Q: What surface does the binder cover on this bacterial protein-glutamate O-methyltransferase?

Target: MLPDHHGVLLWCVIMVGRLSEKEFELFRQLAKKHIGVSFVHTKKATLQRKLASRVNSLGLESYSEYYRYLLQGKEGGWELRRLINTITVDQSAFFRHPKQFELLASFVLPHLTARNNTTKKLRIWSAGCATGQEAYSIAMVVNEMFKRDHTWDIRILASDVDTDALKTAYKGLYPEKCIQQIPMEYLNKYFTKGTGKNSGFFLVSEDLRKKMLFRRLNFVDSGFPFRSHVDIIFCRNVMIYFDMEVKKRLIDNFFHILEQDGFLCLGASESLIGVDDRFALMGYFTYQKKG

Starting binder: MSVLAQIYNLSSEEILRFARENAGSLAAVSQSLFLLYNRAREAGDRETARKVARWYRAFYAEAEKKYSNTEDLLMAKQMLEQIEKLS

Backbone model:
């Protein structure tokens, strides 16, 4: 008999067994080597539960067998991306770090509106968009700014390594608990309340969804699919998983993709200070490309 | 409307007044002083930049004692680090 909902992860650990210190170090080094993610020792129990869930889902018999699976070809690559998604802290929320969105509306967008007045194009990248709340929050702020000027061509690329998260983001369908952080005027403008079997859910408006392009990208790998520069990159709560060498290379790639005086928005625990002097802090984890 | 939305269209004198009127807000004071610092640096006004940097250091020393580890305190620390690096 399987345990109830609260015991599913414990049940998986019971079936596979304890994660040894040697095994823990193997997974820690693998994540660091391939995608620059580092774990602290205090997270071992959390990692064990997530690994056991993946081992059981794949029909494998041990953590060592799973480790070898992760090393093999395209299947290993797909599974490593899924593992990283399961160990990432789920902090997806609409308007997460609301002062950063205030800065977007009051400083970043006005600056870019003046700079791009002749082209009337705005290109934004939500790099690591998860289930889409970040990307849609950007879209709402941008839409409020430009709602009376339909000559602006605005596109938002929302990318992540987790294809399941991207499916959720593409659908734009969220349970009521997820939308409680949204100001009521935005909720009324940009969401439709579900009825019938969709009761308790809210759907993002088609007008916002039309601005979005969802793509699976592991931007730690080489090759960004950009034909032109972008004006703003949001890369929040992603770089904390990278070592310094990987972080510097990624930031260099962002520097070259950003337009002159473009903006890089990071999460609260992330900093470019002492990492890349070509970026200057504007406030609330938002940096402007200088040069 | 948000506190931060108010400062970006203000003159330097108005920003200082705003910071004084909102002295109880870590976010209002830190962002106001940081904006003044950046404006002085961009204008090449080294004396004003040094003066604002001194104000920021004094402000942060008191803020660190008064406030717990919050997002606003973390941002205020990063602003100080940027000021120290550029000074």
């Amino acid at each position: 008999m399987l345990p109830d909902h609260h015991g599913v992860l414990l049940w998986c650990v019971i079936m596979v067994g304890r994660l040894s210190e040697k095994e823990f170090e193997l997974f820690r080094q693998l994540a660091k080597k391939h995608i620059g993610v580092s774990f602290v020792h205090t997270k071992k129990a959390t990692l064990q539960r997530k690994l056991a869930s993946r081992v059981n889902s794949l029909g494998l018999e041990s953590y060592s067998e799973y480790y070898r699976y992760l090393l093999q070809g395209k299947e290993g690559g797909w599974e490593l991306r899924r593992l990283i998604n399961t160990i990432t802290v789920d902090q997806s929320a609409f308007f997460r770090h609301p002062k950063q969105f205030e800065l977007l509306a009051s400083f970043v967008l006005p600056h870019l509106t003046a700079r791009n007045n002749t082209t009337k194009k705005l290109r934004i990248w939500s790099a690591g968009c998860a289930t889409g709340q970040e990307a849609y929050s950007i879209a709402m702020v941008v839409n409020e700014m430009f709602k009376r000027d339909h000559t602006w061509d605005i596109r938002i690329l929302a990318s992540d390594v987790d294809t399941d998260a991207l499916k959720t983001a593409y659908k734009g369908l969220y349970p009521e608990k997820c939308i409680q952080q949204i100001p009521m005027e935005y909720l009324n403008k940009y969401f439709t309340k579900g009825t019938g079997k969709n009761s308790g859910f809210f759907l993002v408006s088609e007008d916002l969804r039309k601005k979005m392009l969802f793509r699976r990208l592991n931007f730690v790998d080489s090759g960004f699919p950009f034909r032109s520069h972008v004006d703003i990159i949001f890369c929040r709560n992603v770089m904390i998983y990278f070592d310094m060498e990987v972080k510097k290379r990624l930031i260099d790639n962002f520097f070259h993709i950003l337009e002159q005086d473009g903006f890089l928005c990071l999460g609260a625990s992330e900093s470019l200070i002492g990492v890349d002097d070509r970026f200057a802090l504007m406030g609330y984890f938002t940096y402007q490309k200088k040069g | 409307m948000s506190v931060l939305a108010q400062i970006y269209n203000l003159s330097s004198e108005e920003i200082l007044r705003f910071a004084r009127e909102n002295a109880g807000s870590l976010a209002a004071v830190s962002q106001s002083l940081f904006l003044l610092y950046n404006r002085a640096r961009e204008a090449g006004d080294r004396e004003t930049a040094r003066k604002v940097a001194r104000w920021y250091r004094a402000f942060y020393a008191e803020a660190e004692k008064k406030y717990s580890n919050t997002e606003d305190l973390l941002m205020a620390k990063q602003m100080l680090e940027q000021i120290e690096k550029l000074s």

A: It covers a helix bearing the target's Lys99, Leu103 and Phe107, and the strands and loops around Leu281, Tyr284 and Phe285. Structures and outcomes here are computed, not measured, and may be mistaken.

Q: How does the binder fare with Leu4Thr and Lys85Glu?

A: It comes out behind the start in the prediction. Leu4 rests against the target's Lys99 and Tyr284, whereas threonine finds no lasting contact. Glu85 gives up a salt bridge to the target's Asp277 and probably repels it.

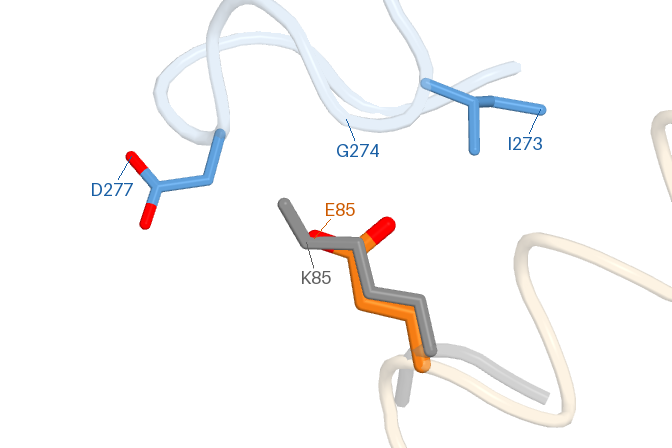
Lys85Glu near the target's Ile273, Gly274 and Asp277, with the old side chain gray, the new orange and target residues blue. Only one of the repeated predictions is pictured each time, with dashes for its possible hydrogen bonds; the text follows the consensus of the predictions, so the two can differ.

Q: What about Leu4Ala with Glu71Asn?

A: This mutant is predicted to impair binding severely, and has no reliable pose. Alanine shortens Leu4, while asparagine removes the charge from Glu71, which hydrogen-bonds to the target's His97. Either could matter.

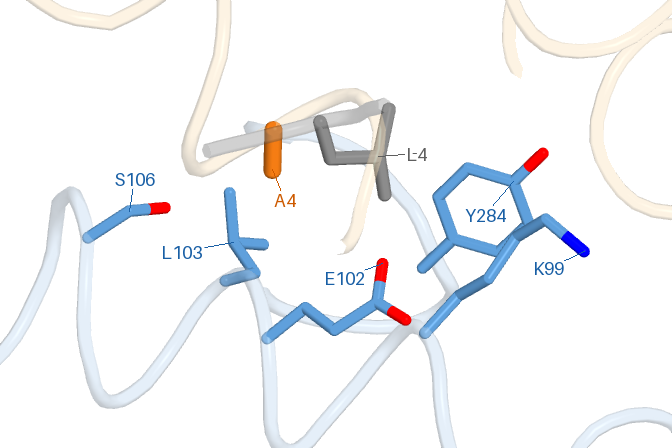
Leu4Ala, overlaid on the earlier pose, near the target's Lys99, Leu103 and Tyr284.

Q: And Asp72Asn with Leu74Ala?

A: The pair underperforms badly in silico. No convincing placement emerges, but neutral asparagine cannot keep Asp72's salt bridge to the target's Lys99, and alanine may fall short of the target's Ala268, which Leu74 touches.

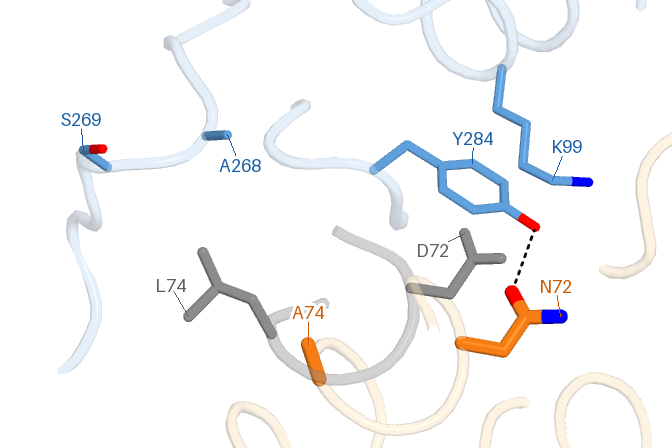
Asp72Asn and Leu74Ala near the target's Lys99, Ala268 and Tyr284.

Q: What do Glu71Lys and Met79Glu do?

A: They are predicted to destabilize the complex greatly, leaving its geometry uncertain. Lysine reverses the charge beside the target's His97, and Glu79 puts an acid where methionine grazes the target's hydrophobic Leu281.

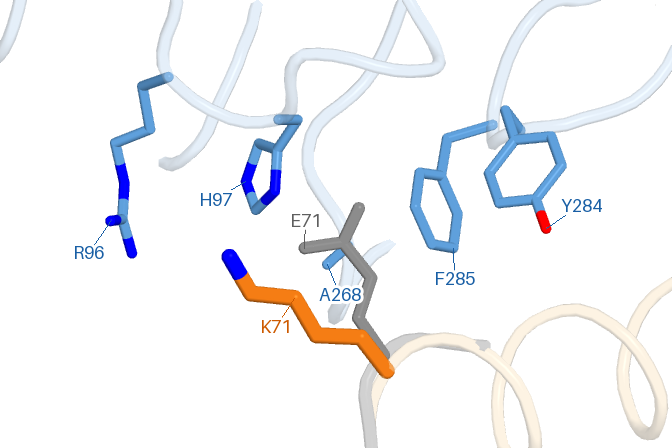
Glu71Lys, overlaid on the earlier pose, near the target's Arg96, His97 and Phe285.

Q: How about Glu71His with Glu81Tyr?

A: That mutant falls far behind in the prediction, without a trustworthy pose. Rings replace acids that lie against the target's His97 and Ile273, respectively. Three poor mutants now lack Glu71, suggesting it matters, though each carries another substitution.

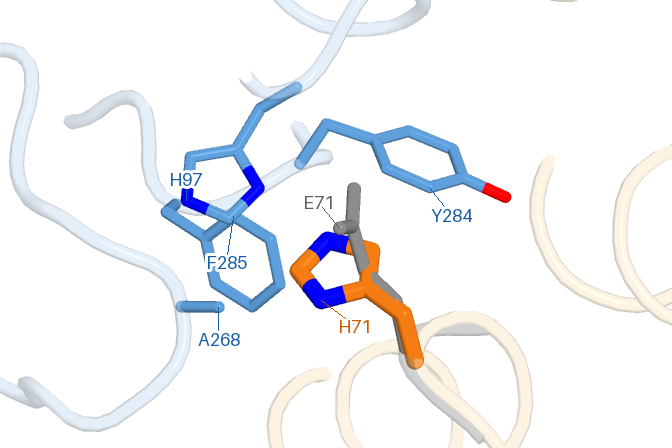
Glu71His, overlaid on the earlier pose, near the target's His97, Tyr284 and Phe285.

Q: What happens with Ala5Ile and Tyr8Leu?

A: They are predicted to be harmful, so the start remains the running best. The pose is unresolved. Leucine may cover the target's Leu103 and Phe107 less well than Tyr8, or isoleucine may crowd the target's Ser106, which Ala5 just brushes.

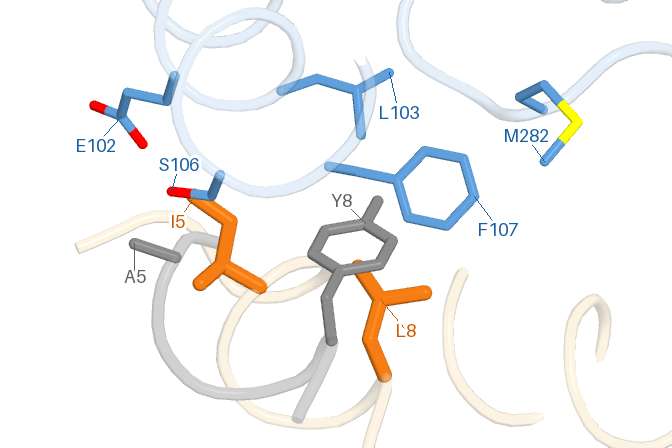
Tyr8Leu and Ala5Ile near the target's Leu103, Ser106 and Phe107.

Q: And Phe34Trp with Met75Asn?

A: This mutant comes out far ahead in the prediction and becomes the running best. Both old side chains only pack against the target's 281–285 stretch. Trp34 now hydrogen-bonds to the backbone of Leu281, and Asn75 to that of Tyr284, plausibly satisfying exposed polar groups. The binder's Glu71 also trades its His97 hydrogen bond for one to the target's Lys99 backbone.

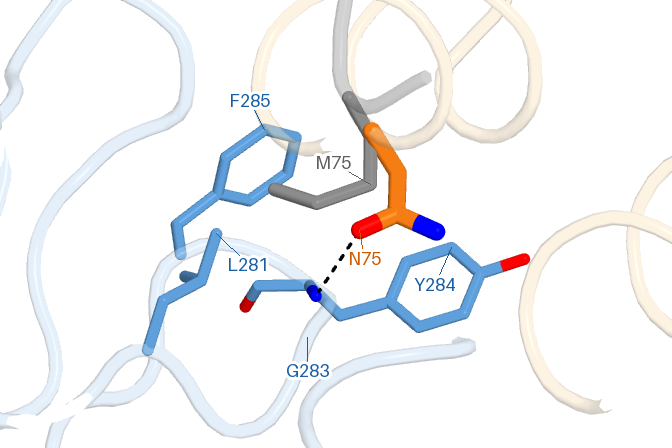
Met75Asn beside the target's Leu281, Gly283, Tyr284 and Phe285.

Q: From there, what do Leu4His and Glu81Trp do?

A: They are predicted to be harmless but no help, and are not kept. His4 leaves the target's Glu102 and Tyr284 for Phe107, retaining Leu103, and Trp81 leans more fully on the target's Ile273. The binder's Gln31 loses its hydrogen bond to the target's Met282 backbone, perhaps cancelling any gain.

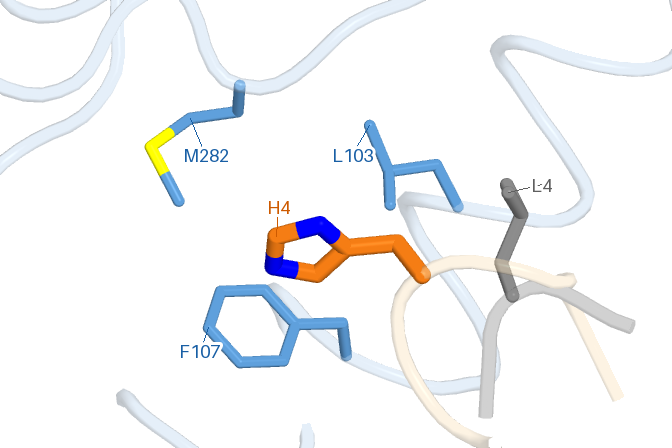
Leu4His, with the old binder overlaid on the new pose, near the target's Leu103, Phe107 and Met282.

Q: What about Glu71Arg and Glu81Gly?

A: A large loss of binding is predicted, with no dependable pose. Glu71 accepts hydrogen bonds from the target's backbone at Lys99 and Gln100, which arginine's side chain cannot do. Glycine may also loosen the binder's helix.

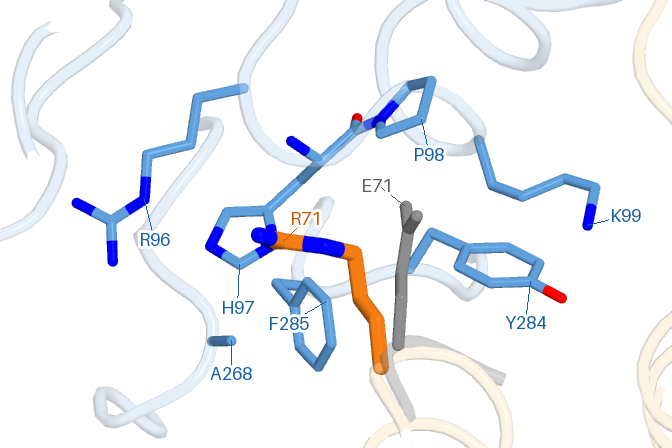
Glu71Arg, overlaid on the earlier pose, near the target's His97, Lys99 and Tyr284.

Q: How do Leu4Ile and Asn75Gln compare?

A: They underperform the running best in silico. Ile4 swaps leucine's contacts for the target's Phe107 alone. Gln75 still touches the target's Tyr284 but loses the backbone hydrogen bond, suggesting that the amide's reach matters.

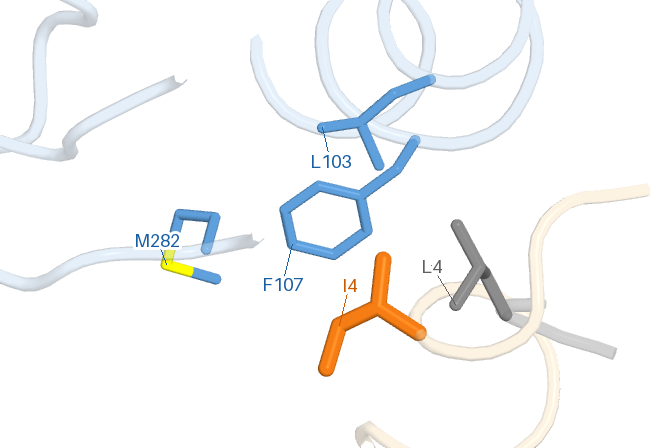
Leu4Ile, with the old binder overlaid on the new pose, near the target's Leu103, Phe107 and Met282.

Q: And Ser2Asp with Asp72Pro?

A: The prediction is about level, and neither is kept. Asp2 loses serine's contact with the target's Glu102. Pro72 abandons the target's Lys99 and Tyr284 for Ser269. The binder sits differently, so this does not show that Asp72 is dispensable in the earlier pose.

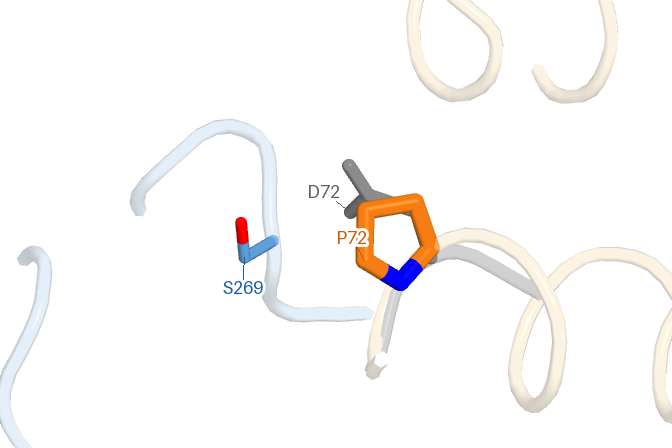
Asp72Pro, with the old binder overlaid on the new pose, near the target's Ser269.

Q: What comes of Val3Tyr and Asn75Leu?

A: They are predicted to be very harmful, and the placement is uncertain. Leucine is about asparagine's size, but its side chain cannot hydrogen-bond to the target's Tyr284 backbone. Tyr3 also adds bulk where valine skims the target's Glu102.

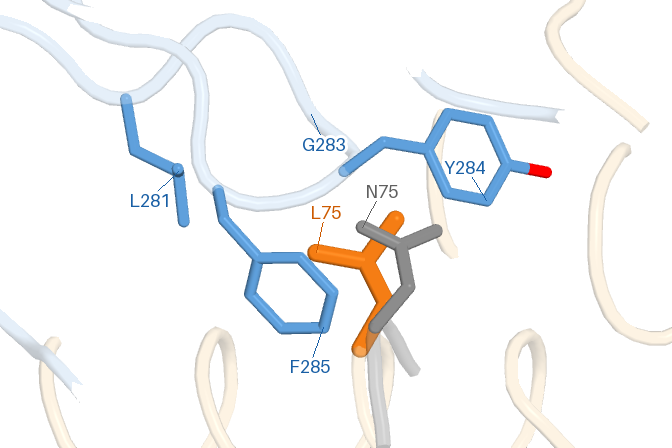
Asn75Leu near the target's Leu281, Gly283, Tyr284 and Phe285.

Q: How about Gln31Val with Trp34Leu?

A: The mutant comes out behind in the prediction. Val31 touches the target's Tyr284 and Leu34 keeps against Leu281, but their predecessors' hydrogen bonds to the target's Met282 and Leu281 backbone vanish. The binder's Tyr8 picks up the Met282 bond, apparently without fully compensating.

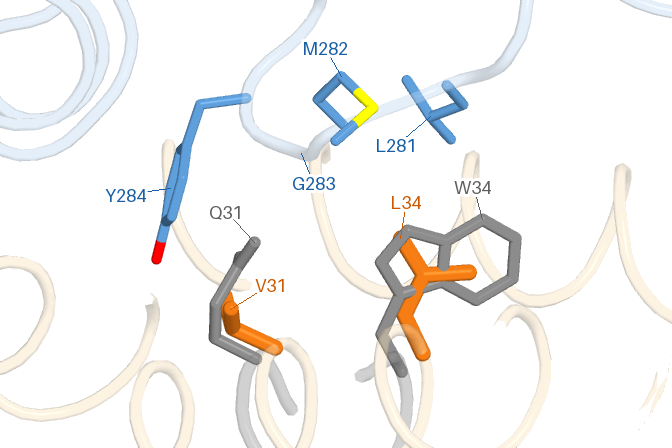
Trp34Leu and Gln31Val near the target's Leu281, Met282 and Tyr284.

Q: What do Trp34Phe and Lys85Tyr do?

A: Together they are predicted to improve binding, giving a new running best. Tyr85 keeps lysine's contacts with the target's Ile273 and Gly274 and adds a hydrogen bond to Asp277. The restored Phe34 lies on the target's Leu281 without tryptophan's hydrogen bond, so that bond seems dispensable, which points toward Asn75 for the earlier gain.

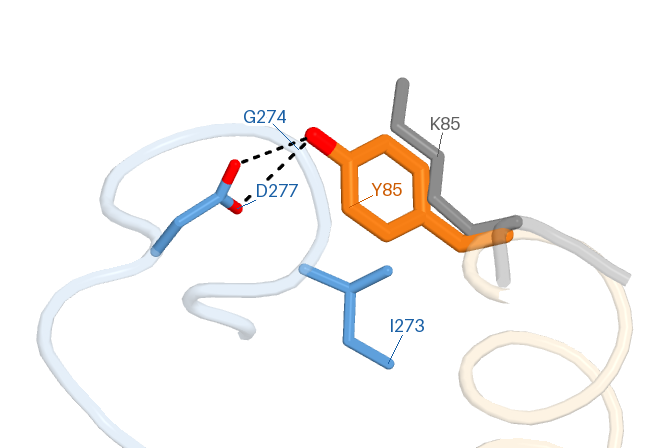
Lys85Tyr beside the target's Ile273, Gly274 and Asp277.

Q: And Arg20Glu with Leu86Glu?

A: This mutant outperforms the running best in silico and replaces it. Neither position holds a steady target contact, before or after. Elsewhere, the binder's Met1 backbone gains a hydrogen bond to the target's Glu102, but contacts do not readily explain the result. Added negative charge might contribute.

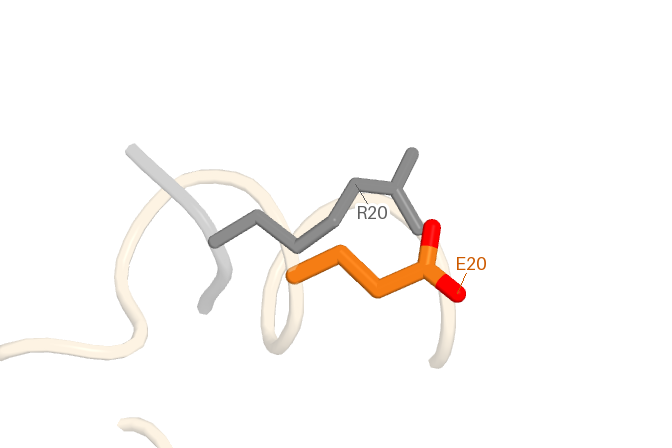
Arg20Glu, with no target residue close enough to draw.

Q: What about Gln31Arg and Glu71Tyr?

A: They are predicted to destabilize the complex sharply. Arg31 preserves the hydrogen bond to the target's Met282 backbone. Tyr71 packs broadly but forfeits glutamate's bonds to the target's Lys99 and Gln100 backbone, making it the likelier cause.

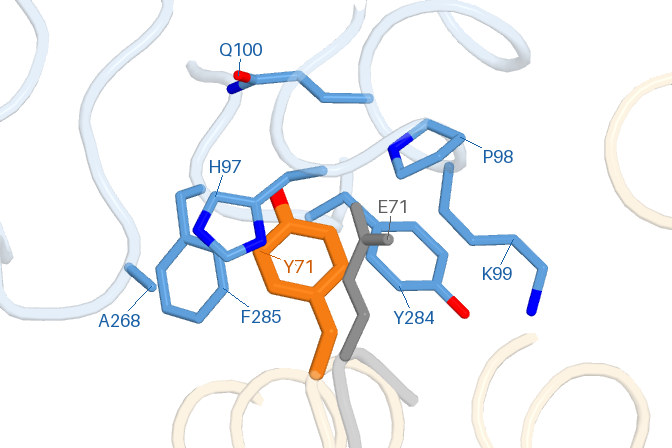
Glu71Tyr near the target's His97, Lys99, Gln100 and Tyr284.

Q: How do Leu4Tyr and Ala5Met fare?

A: They land far behind in the prediction. Leu4 nestles among the target's Leu103, Phe107 and Met282, whereas tyrosine only grazes the latter two. Met5 keeps alanine's contact with the target's Ser106. The binder's first two residues lose their hold on the target's Glu102, perhaps displaced by the added bulk.

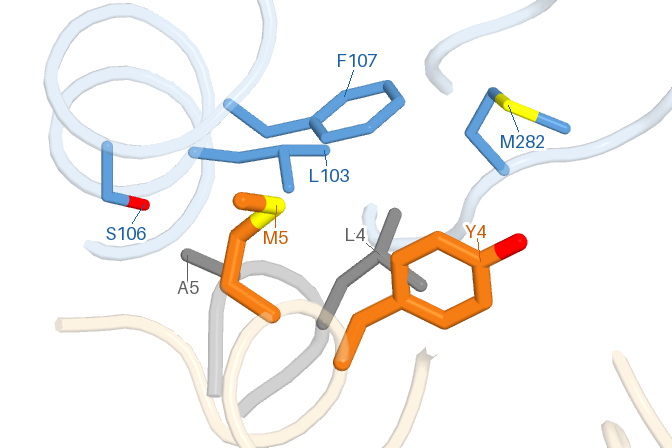
Leu4Tyr and Ala5Met near the target's Leu103, Ser106, Phe107 and Met282.

Q: Which design is best overall?

A: The one carrying Arg20Glu, Met75Asn, Lys85Tyr and Leu86Glu, which comes out far ahead of the start in the prediction, with a confidently modelled interface.

Its sequence: MSVLAQIYNLSSEEILRFAEENAGSLAAVSQSLFLLYNRAREAGDRETARKVARWYRAFYAEAEKKYSNTEDLLNAKQMLEQIEYES

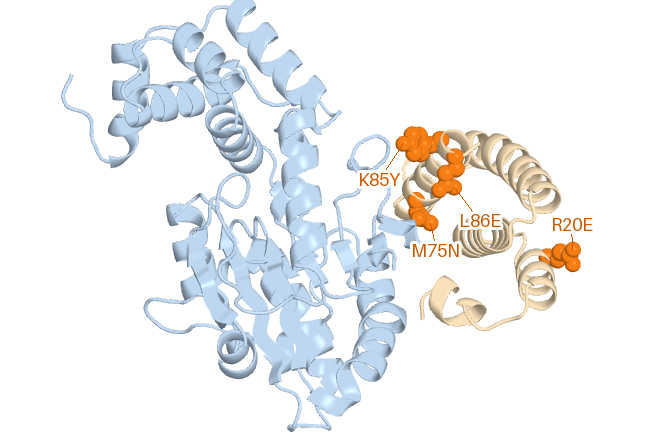
The whole final complex, with the target pale blue, the binder pale orange and side chains that differ from the start as orange spheres.

Q: What does this target want from a binder?

A: The predictions favor polar side chains that reach its backbone: Glu71 to the target's Lys99 and Gln100, Asn75 to Tyr284, Gln31 to Met282 and Gln78 to Glu270. The binder's Asp72 adds a salt bridge to the target's Lys99.

Around these, they favor hydrophobic cover: Leu4 and Tyr8 on the target's Leu103 and Phe107 patch, Phe34 on Leu281, and Tyr85 on Ile273, with its hydroxyl bonded to Asp277.

They argue against replacing the binder's Glu71, putting glutamine or leucine at 75, shrinking Leu4 or swapping it for tyrosine, and setting an acid opposite the target's Asp277. Because the substitutions come in pairs, each single-residue preference remains an inference.